# Side-chain requirements of a minibinder for a Pseudomonas DUF3077 protein

The target, a DUF3077 domain-containing protein from Pseudomonas, has the sequence: MAGPNWGELLLSIEDFPSALGKQPLSAEQVERLKSIANASSSYSGILNSGISAIGWSIAASADNEDFGIDANEVRNLGWLMQALGKLSQHLSDLHGEAEYRLQHCPRAESPAE

The starting design, a 70-residue minibinder, has the sequence: NNSGKSMSSASQELLRELVEGHKNPDLRGALARAIKMLEKVGSEDALAVAEVLSDLYDFLEEEVAEAEAQ

A model of the two together, with the target as the first chain:
């Protein structure tokens, strides 16, 4: 199964029953939630590493007196890092929400036999 | 009962911010520059980040194109 794309990571949680509503998850929804939980955790970690690397790259560029990074570039990269920080936090929250639903929502499985 | 915010509302606000930022060529350029910086670093971790950000760039390109076609 292909992993979720960015649209799925940003918008899909509404496609699933709320744990507070106690509506069951289908087998397909369980697999989608597992995929979302795995991808959101992985991407959050990757984004955090990326923010660190971007910060380091800015510092290295600023130390080169023959090649300067101008104030507009710094401002725009700063905005980007803020946006990536918000995105990483969203993915952490999504991971927690997906895991919570996997742990607490009932399953729409066959009756006991 | 939940009070205040939902995950859906926060998600939609974040998507709107990202799309609006991507419409601005300076901010779109900042994302592209970050990808190129990471590719220049070239470590396995930096390349993984560059790949994730490249996918985000392409996704936002599609979202902006869709919004401007409206």
């Amino acid at each position: 199964m292909a992993g979720p794309n960015w649209g799925e990571l940003l918008l899909s949680i509404e496609d699933f029953p709320s744990a507070l509503g106690k509506q069951p998850l289908s087998a397909e929804q369980v697999e989608r939630l597992k995929s979302i939980a795995n991808a959101s955790s992985s991407y959050s970690g990757i984004l955090n590493s990326g923010i660190s690397a971007i910060g380091w790259s800015i510092a290295a560029s600023a130390d080169n007196e023959d090649f300067g990074i101008d104030a507009n570039e710094v401002r725009n990269l700063g905005w980007l890092m803020q946006a990536l920080g918000k995105l990483s936090q969203h993915l952490s929250d999504l991971h927690g929400e997906a895991e919570y639903r996997l742990q607490h929502c009932p399953r729409a499985e066959s009756p006991a036999e | 009962n939940n009070s205040g915010k939902s995950m859906s509302s926060a998600s939609q606000e974040l998507l709107r911010e990202l799309v609006e930022g991507h419409k601005n060529p300076d901010l779109r350029g900042a994302l592209a520059r970050a990808i190129k910086m990471l590719e220049k670093v070239g470590s396995e971790d930096a390349l993984a980040v560059a790949e994730v950000l490249s996918d985000l760039y392409d996704f936002l390109e599609e979202e902006v194109a869709e919004a401007e076609a409206q």

The site is largely helical and nonpolar, with charged residues at its margins. Binder helix 1 lies along the target's Leu11, Glu14 and Lys86 to Leu94. Helix 2 meets target Ile54, Ser57 and Glu73 to Leu80, and helix 3 faces target Trp6 to Leu10 and Tyr43 to Gly50. All structures and outcomes here are computed predictions, and no binding has been measured. Each mutant is built on, and compared with, the best design so far, called the current lead.

## The target's N-terminal region and nearby helices

After F59W, the predicted affinity for the target is higher. In helix 3, the tryptophan rests against the same target residues as the phenylalanine, Trp6, Gly7 and Leu10, while binder Leu14 loses contact with target Lys86. The larger ring may cover this nonpolar patch more fully. F59W is carried forward.

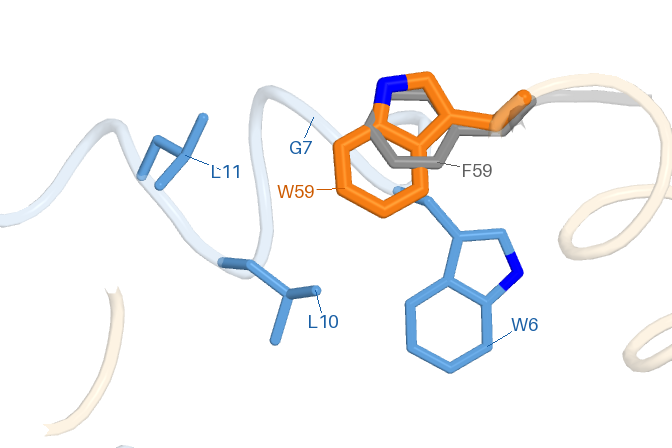
F59W beside target Trp6, Gly7, Leu10 and Leu11, with the old side chain gray, the new one orange and target residues blue. Here and below, any dashes link polar atoms that lie close in one sampled model; the description keeps to bonds found in a majority of the models.

Carrying S11P, the design is predicted to bind more weakly than the current lead. Ser11, in helix 1, hydrogen-bonds to the target's His90 and Leu10 backbone. Proline has no hydroxyl and only leans against His90, and binder Met7 loses target Leu94 and Glu97. The missing bonds and proline's strain on a helix are both plausible causes.

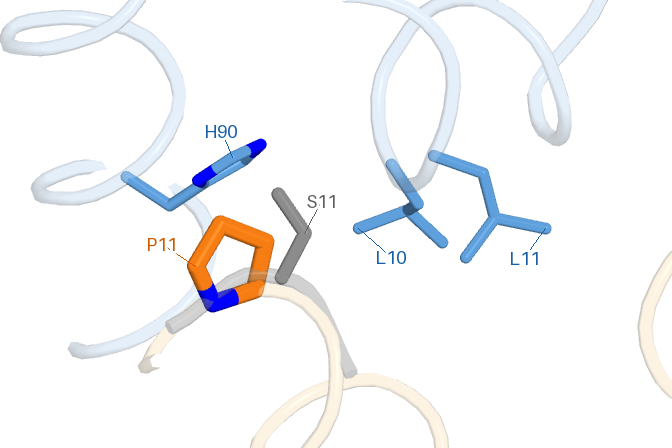
S11P with target Leu10, Leu11 and His90.

Against the current lead, D26S likely ties on predicted binding. Both aspartate and serine only graze target Asn76 from helix 2, so the charge here appears dispensable. The edit is not kept.

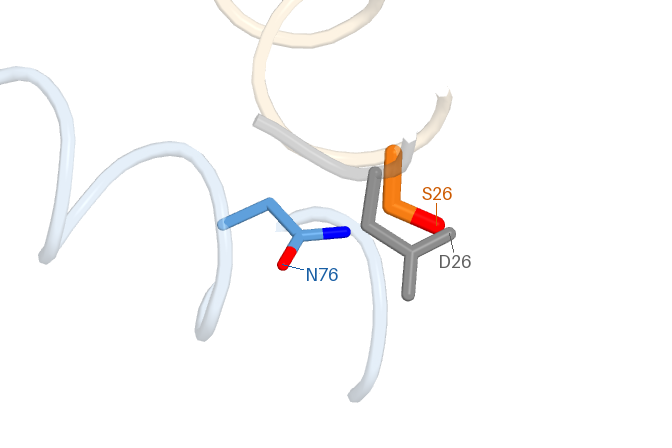
D26S with target Asn76.

Following Q12R, modelled binding is essentially unaltered. In helix 1, Gln12 brushes target Leu11 and Glu14, whereas arginine forms a salt bridge with Glu14. Binder Ser8 meanwhile loses its hydrogen bond to that glutamate, so one polar interaction may simply replace another. Gln12 stays.

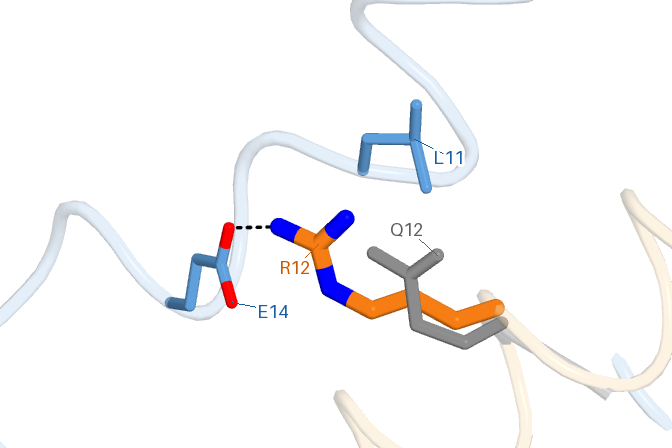
Q12R with target Leu11 and Glu14.

After M7Q, the computed affinity is lower. Met7, in helix 1, lies against target Asp93, Leu94 and Glu97, while glutamine makes only glancing contact with His90, Asp93 and Leu94. The two side chains are similar in length, which suggests that nonpolar character is what seats this one.

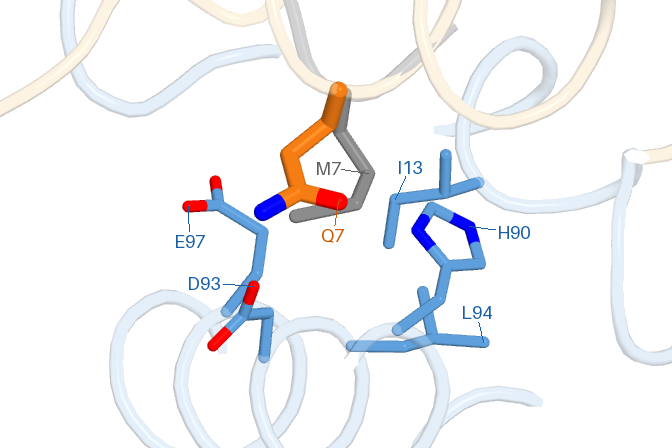
M7Q with target Ile13, His90, Asp93, Leu94 and Glu97.

Carrying S11D/L15P/D26N/L56E, the design is expected to bind far more weakly than the current lead. No reliable pose emerges, so the new contacts are unknown. The edits remove Ser11's hydroxyl, put proline into helix 1 where Leu15 met target Leu11, neutralize the peripheral Asp26, and place a charge where Leu56 met target Trp6. Several could be harmful, and their effects cannot be separated.

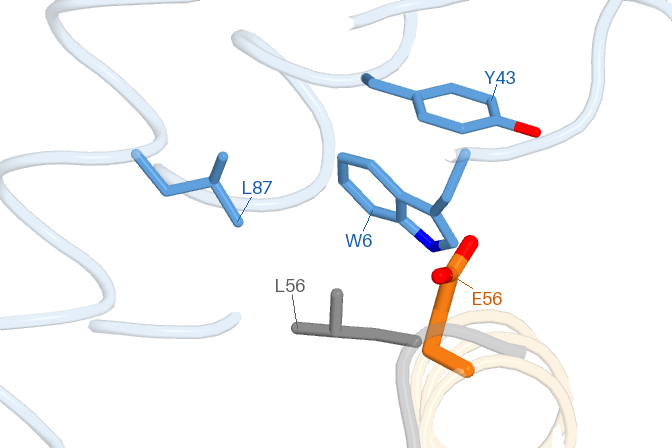
L56E, with the mutant laid onto the earlier design's pose, beside target Trp6, Tyr43 and Leu87.

## Binder helices 2 and 3

Against the current lead, V49Y likely loses on predicted binding. Val49, in helix 3, sits against target Ile46 and Gly50. Tyrosine instead reaches target Ser52, Ala53 and Trp56, and the pose shifts: binder Ser11 loses its bond to the target backbone, and binder Leu15 and Val52 lose their packing with target Leu11 and Trp6, respectively. Some contacts form elsewhere, but the ring seems too large for the original space.

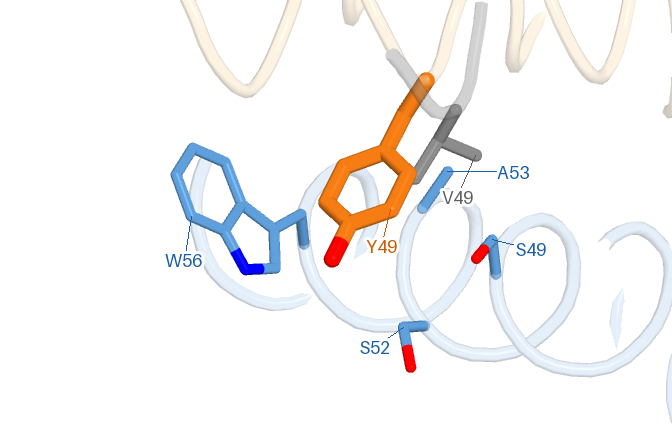
V49Y, with the old binder laid onto the new pose, beside target Ser49, Ser52, Ala53 and Trp56.

Following D58E, predicted binding is about the same. Neither acid makes lasting contact with the target from this helix 3 position, so the extra methylene presumably has nothing to act on. Asp58 is retained.

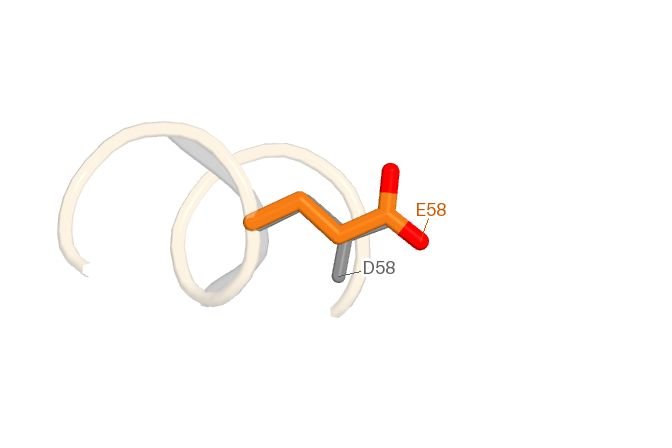
D58E, with no target residue close enough to be drawn.

After A30S, the modelled affinity is lower. Alanine and serine both sit against target Asn76, so the contacts do not explain the loss. Possibly the hydroxyl is poorly satisfied in this space, or serine's lower helix propensity unsettles helix 2.

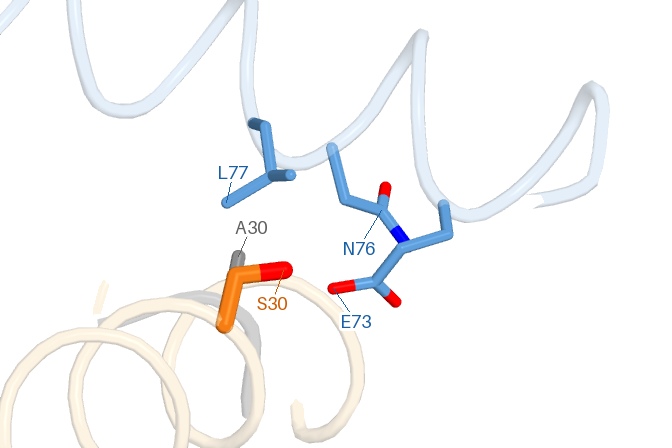
A30S with target Glu73, Asn76 and Leu77.

Carrying L56V, the design is predicted to be a far weaker binder than the current lead. Valine still meets target Trp6, as leucine does, and the contacts give no clear reason for so large a drop. Being shorter and β-branched, valine may fill the space less well and suit helix 3 poorly.

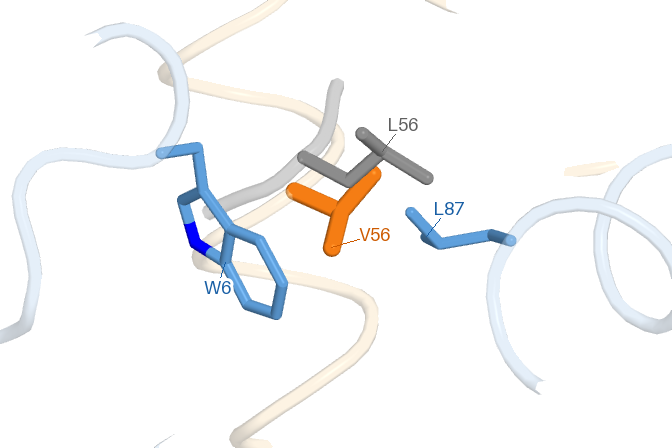
L56V with target Trp6 and Leu87.

## Around the target's His90 and Trp6

Against the current lead, M7H/S8R/S11Q/E17Q likely loses heavily on predicted binding. In helix 1, His7 leaves target Asp93, Leu94 and Glu97 and just skims Ile13 and Glu14. Arg8 touches target Glu14 without serine's hydrogen bond. Gln11 bonds to the target backbone at Leu10 and Leu11, but no longer to His90. Gln17 reduces the salt bridge with target Lys86 to a hydrogen bond. No single edit can be blamed, although losing Met7's packing echoes M7Q.

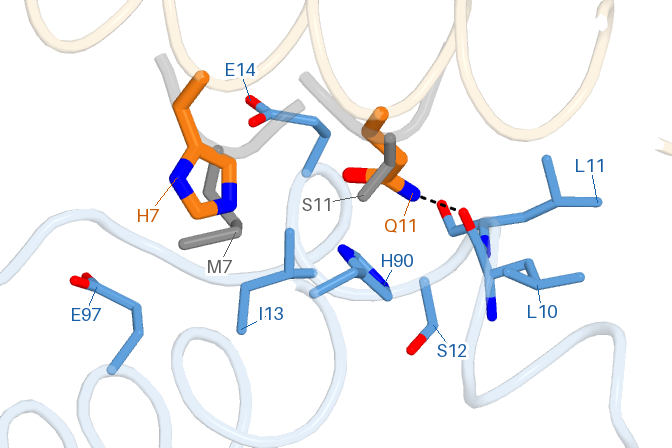
S11Q and M7H with target Leu10 to Glu14, His90 and Glu97.

Following V52F, computed binding is reduced. Val52, in helix 3, contacts target Trp6 and Ile46, and its backbone hydrogen-bonds to Trp6. Phenylalanine extends the packing to target Tyr43 and Leu47 but loses that bond. The added bulk may disturb the close approach the bond requires.

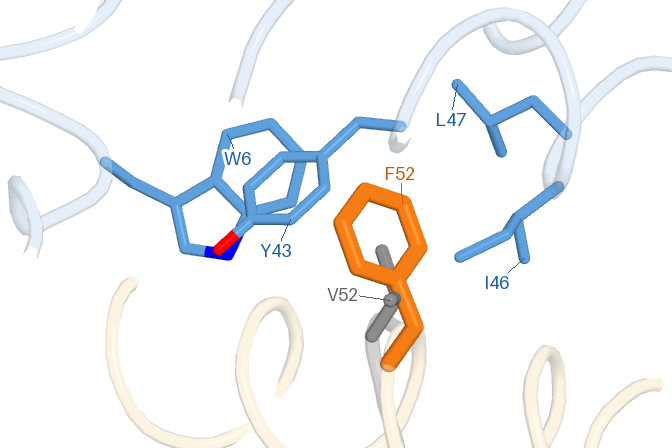
V52F with target Trp6, Tyr43, Ile46 and Leu47.

After A10Q, the predicted affinity is about the same. Like alanine, glutamine only brushes target His90 from the edge of helix 1, and it finds no hydrogen-bond partner on the target. The edit is not adopted.

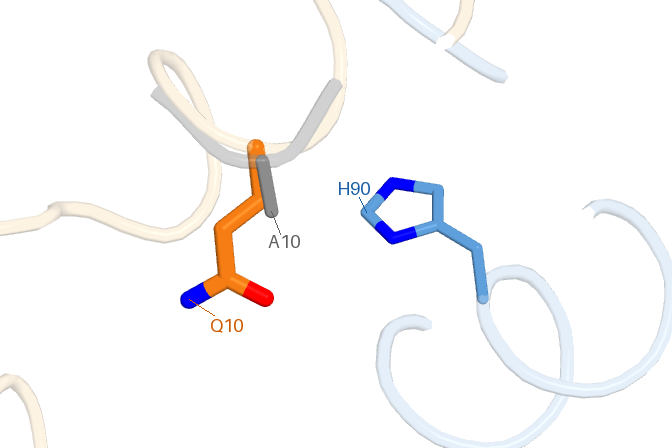
A10Q with target His90.

Carrying L18K, the design is expected to bind far more weakly than the current lead. Leu18, in helix 1, has only slight contact with target Ala83. Lysine lies against target His90 in a shifted pose, and binder Met7 loses target Asp93, Leu94 and Glu97, although some contacts form elsewhere. A charge may be poorly tolerated near this nonpolar surface, or leucine may support the binder's own fold.

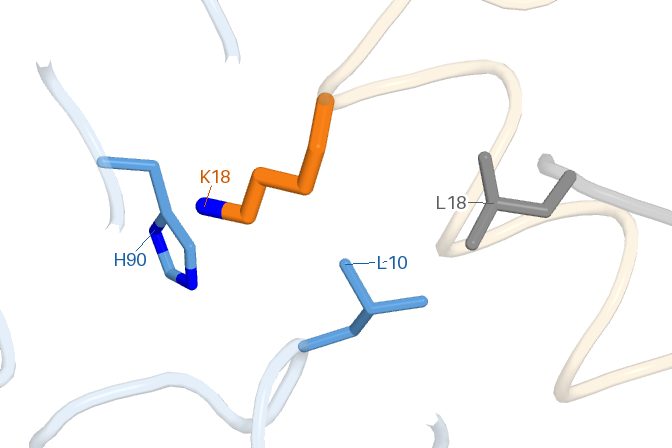
L18K, with the old binder laid onto the new pose, beside target Leu10 and His90.

Against the current lead, L14M likely wins on predicted binding. Methionine keeps leucine's contacts with target Leu87 and His90 and adds Lys86. Binder Leu18, Asp26 and Ala30 also settle against target Leu87, Asn76 and Leu77, respectively. The Lys86 contact returns in several weaker mutants too, so the gain more plausibly reflects a flexible, unbranched chain seating helix 1 better overall. L14M is carried forward.

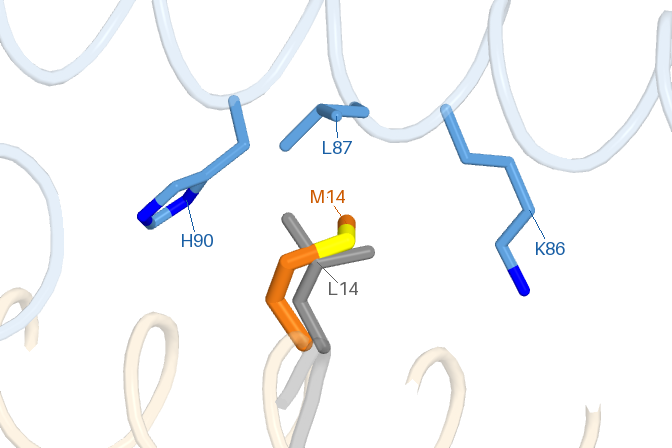
L14M with target Lys86, Leu87 and His90.

## Across the three binder helices

Following A10K/G21Q/V41K/V49A, modelled binding is enhanced. Lys10 grazes target His90 as alanine does, and Gln21 gains a light touch on target Ala83. In helix 2, Val41 has no stable target contact, whereas Lys41 lies against target Ala53 and Trp56, presumably through its aliphatic stem. Ala49 loosens contact with target Ile46 and Gly50, while binder Leu38 gains target Ala53 and Ile54. A smaller residue at 49 may let helix 2 approach, but no edit is isolated. All four are carried forward.

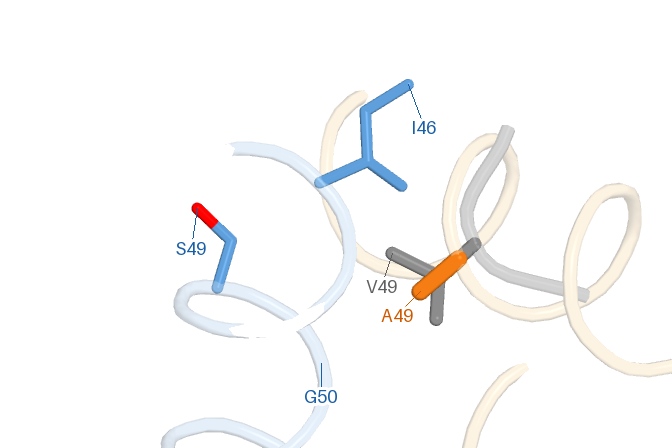
V49A with target Ile46, Ser49 and Gly50.

After M7F, the computed affinity is about the same. Phenylalanine keeps the contacts that Met7 now makes with target Ile13, Asp93, Leu94 and Glu97, and adds His90. Taken with M7Q, this suggests that the position needs nonpolar bulk more than a particular shape. Met7 stays.

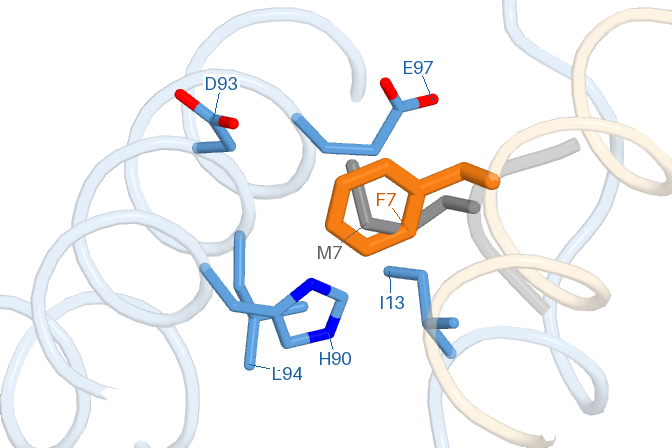
M7F with target Ile13, His90, Asp93, Leu94 and Glu97.

Carrying A30L/L53F/D55T/L56F, the design is predicted to bind far more weakly than the current lead. Leu30 adds target Leu80 to Asn76 and Leu77. Phe53 keeps target Leu47 but trades Leu84 for Gly50 and Ile54. Thr55, replacing a marginal aspartate, touches target Gly3 and hydrogen-bonds to Trp6, and Phe56 adds target Leu87 to Trp6. However, binder Met37, Leu38 and Asp45 lose target Leu77, Ala53 and Ser49, respectively. The enlarged side chains may together overfill the interface, though none is individually implicated.

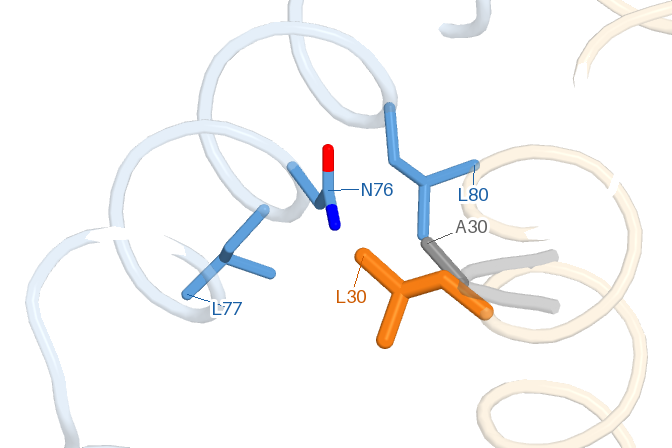
A30L with target Asn76, Leu77 and Leu80.

## What the target wants from a binder

The best design carries A10K/L14M/G21Q/V41K/V49A/F59W. It is predicted to bind far better than the start, with a confidently modelled interface.

Its sequence is: NNSGKSMSSKSQEMLRELVEQHKNPDLRGALARAIKMLEKKGSEDALAAAEVLSDLYDWLEEEVAEAEAQ

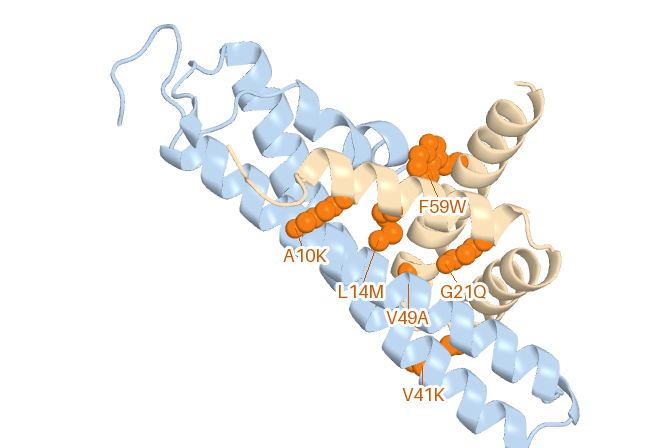
The final complex, with the target pale blue, the binder pale orange and side chains that differ from the start as orange spheres.

The predictions favor closely fitted nonpolar side chains. Around target Trp6, they favor tryptophan at binder position 59, leucine at 56, and a compact valine at 52 with its backbone hydrogen bond intact. Binder Leu53 covers target Leu47 and Leu84.

In helix 1, they favor methionine or phenylalanine at 7, against target Leu94, methionine at 14, against target Leu87, and leucine over lysine at 18. Serine at 11 bonds to target His90 and the Leu10 backbone. Binder Ser8 and Glu17 pair with target Glu14 and Lys86, although neither is tested alone.

In helix 2, alanine is preferred at 30, within a row formed by binder Leu27, Leu31, Ala34, Met37 and Leu38, beside a salt bridge from binder Arg33 to target Glu73. Lys41 and, in helix 3, Ala49 are supported only as part of a combined change. Binder positions 10, 12, 26 and 58 tolerate the single edits tried, without predicted gain.

The predictions argue against proline at 11, polar residues at 7 and 30, a charge at 18, aromatic bulk at 49 or 52, and valine at 56. Added contacts appear to help only when they preserve the existing fit.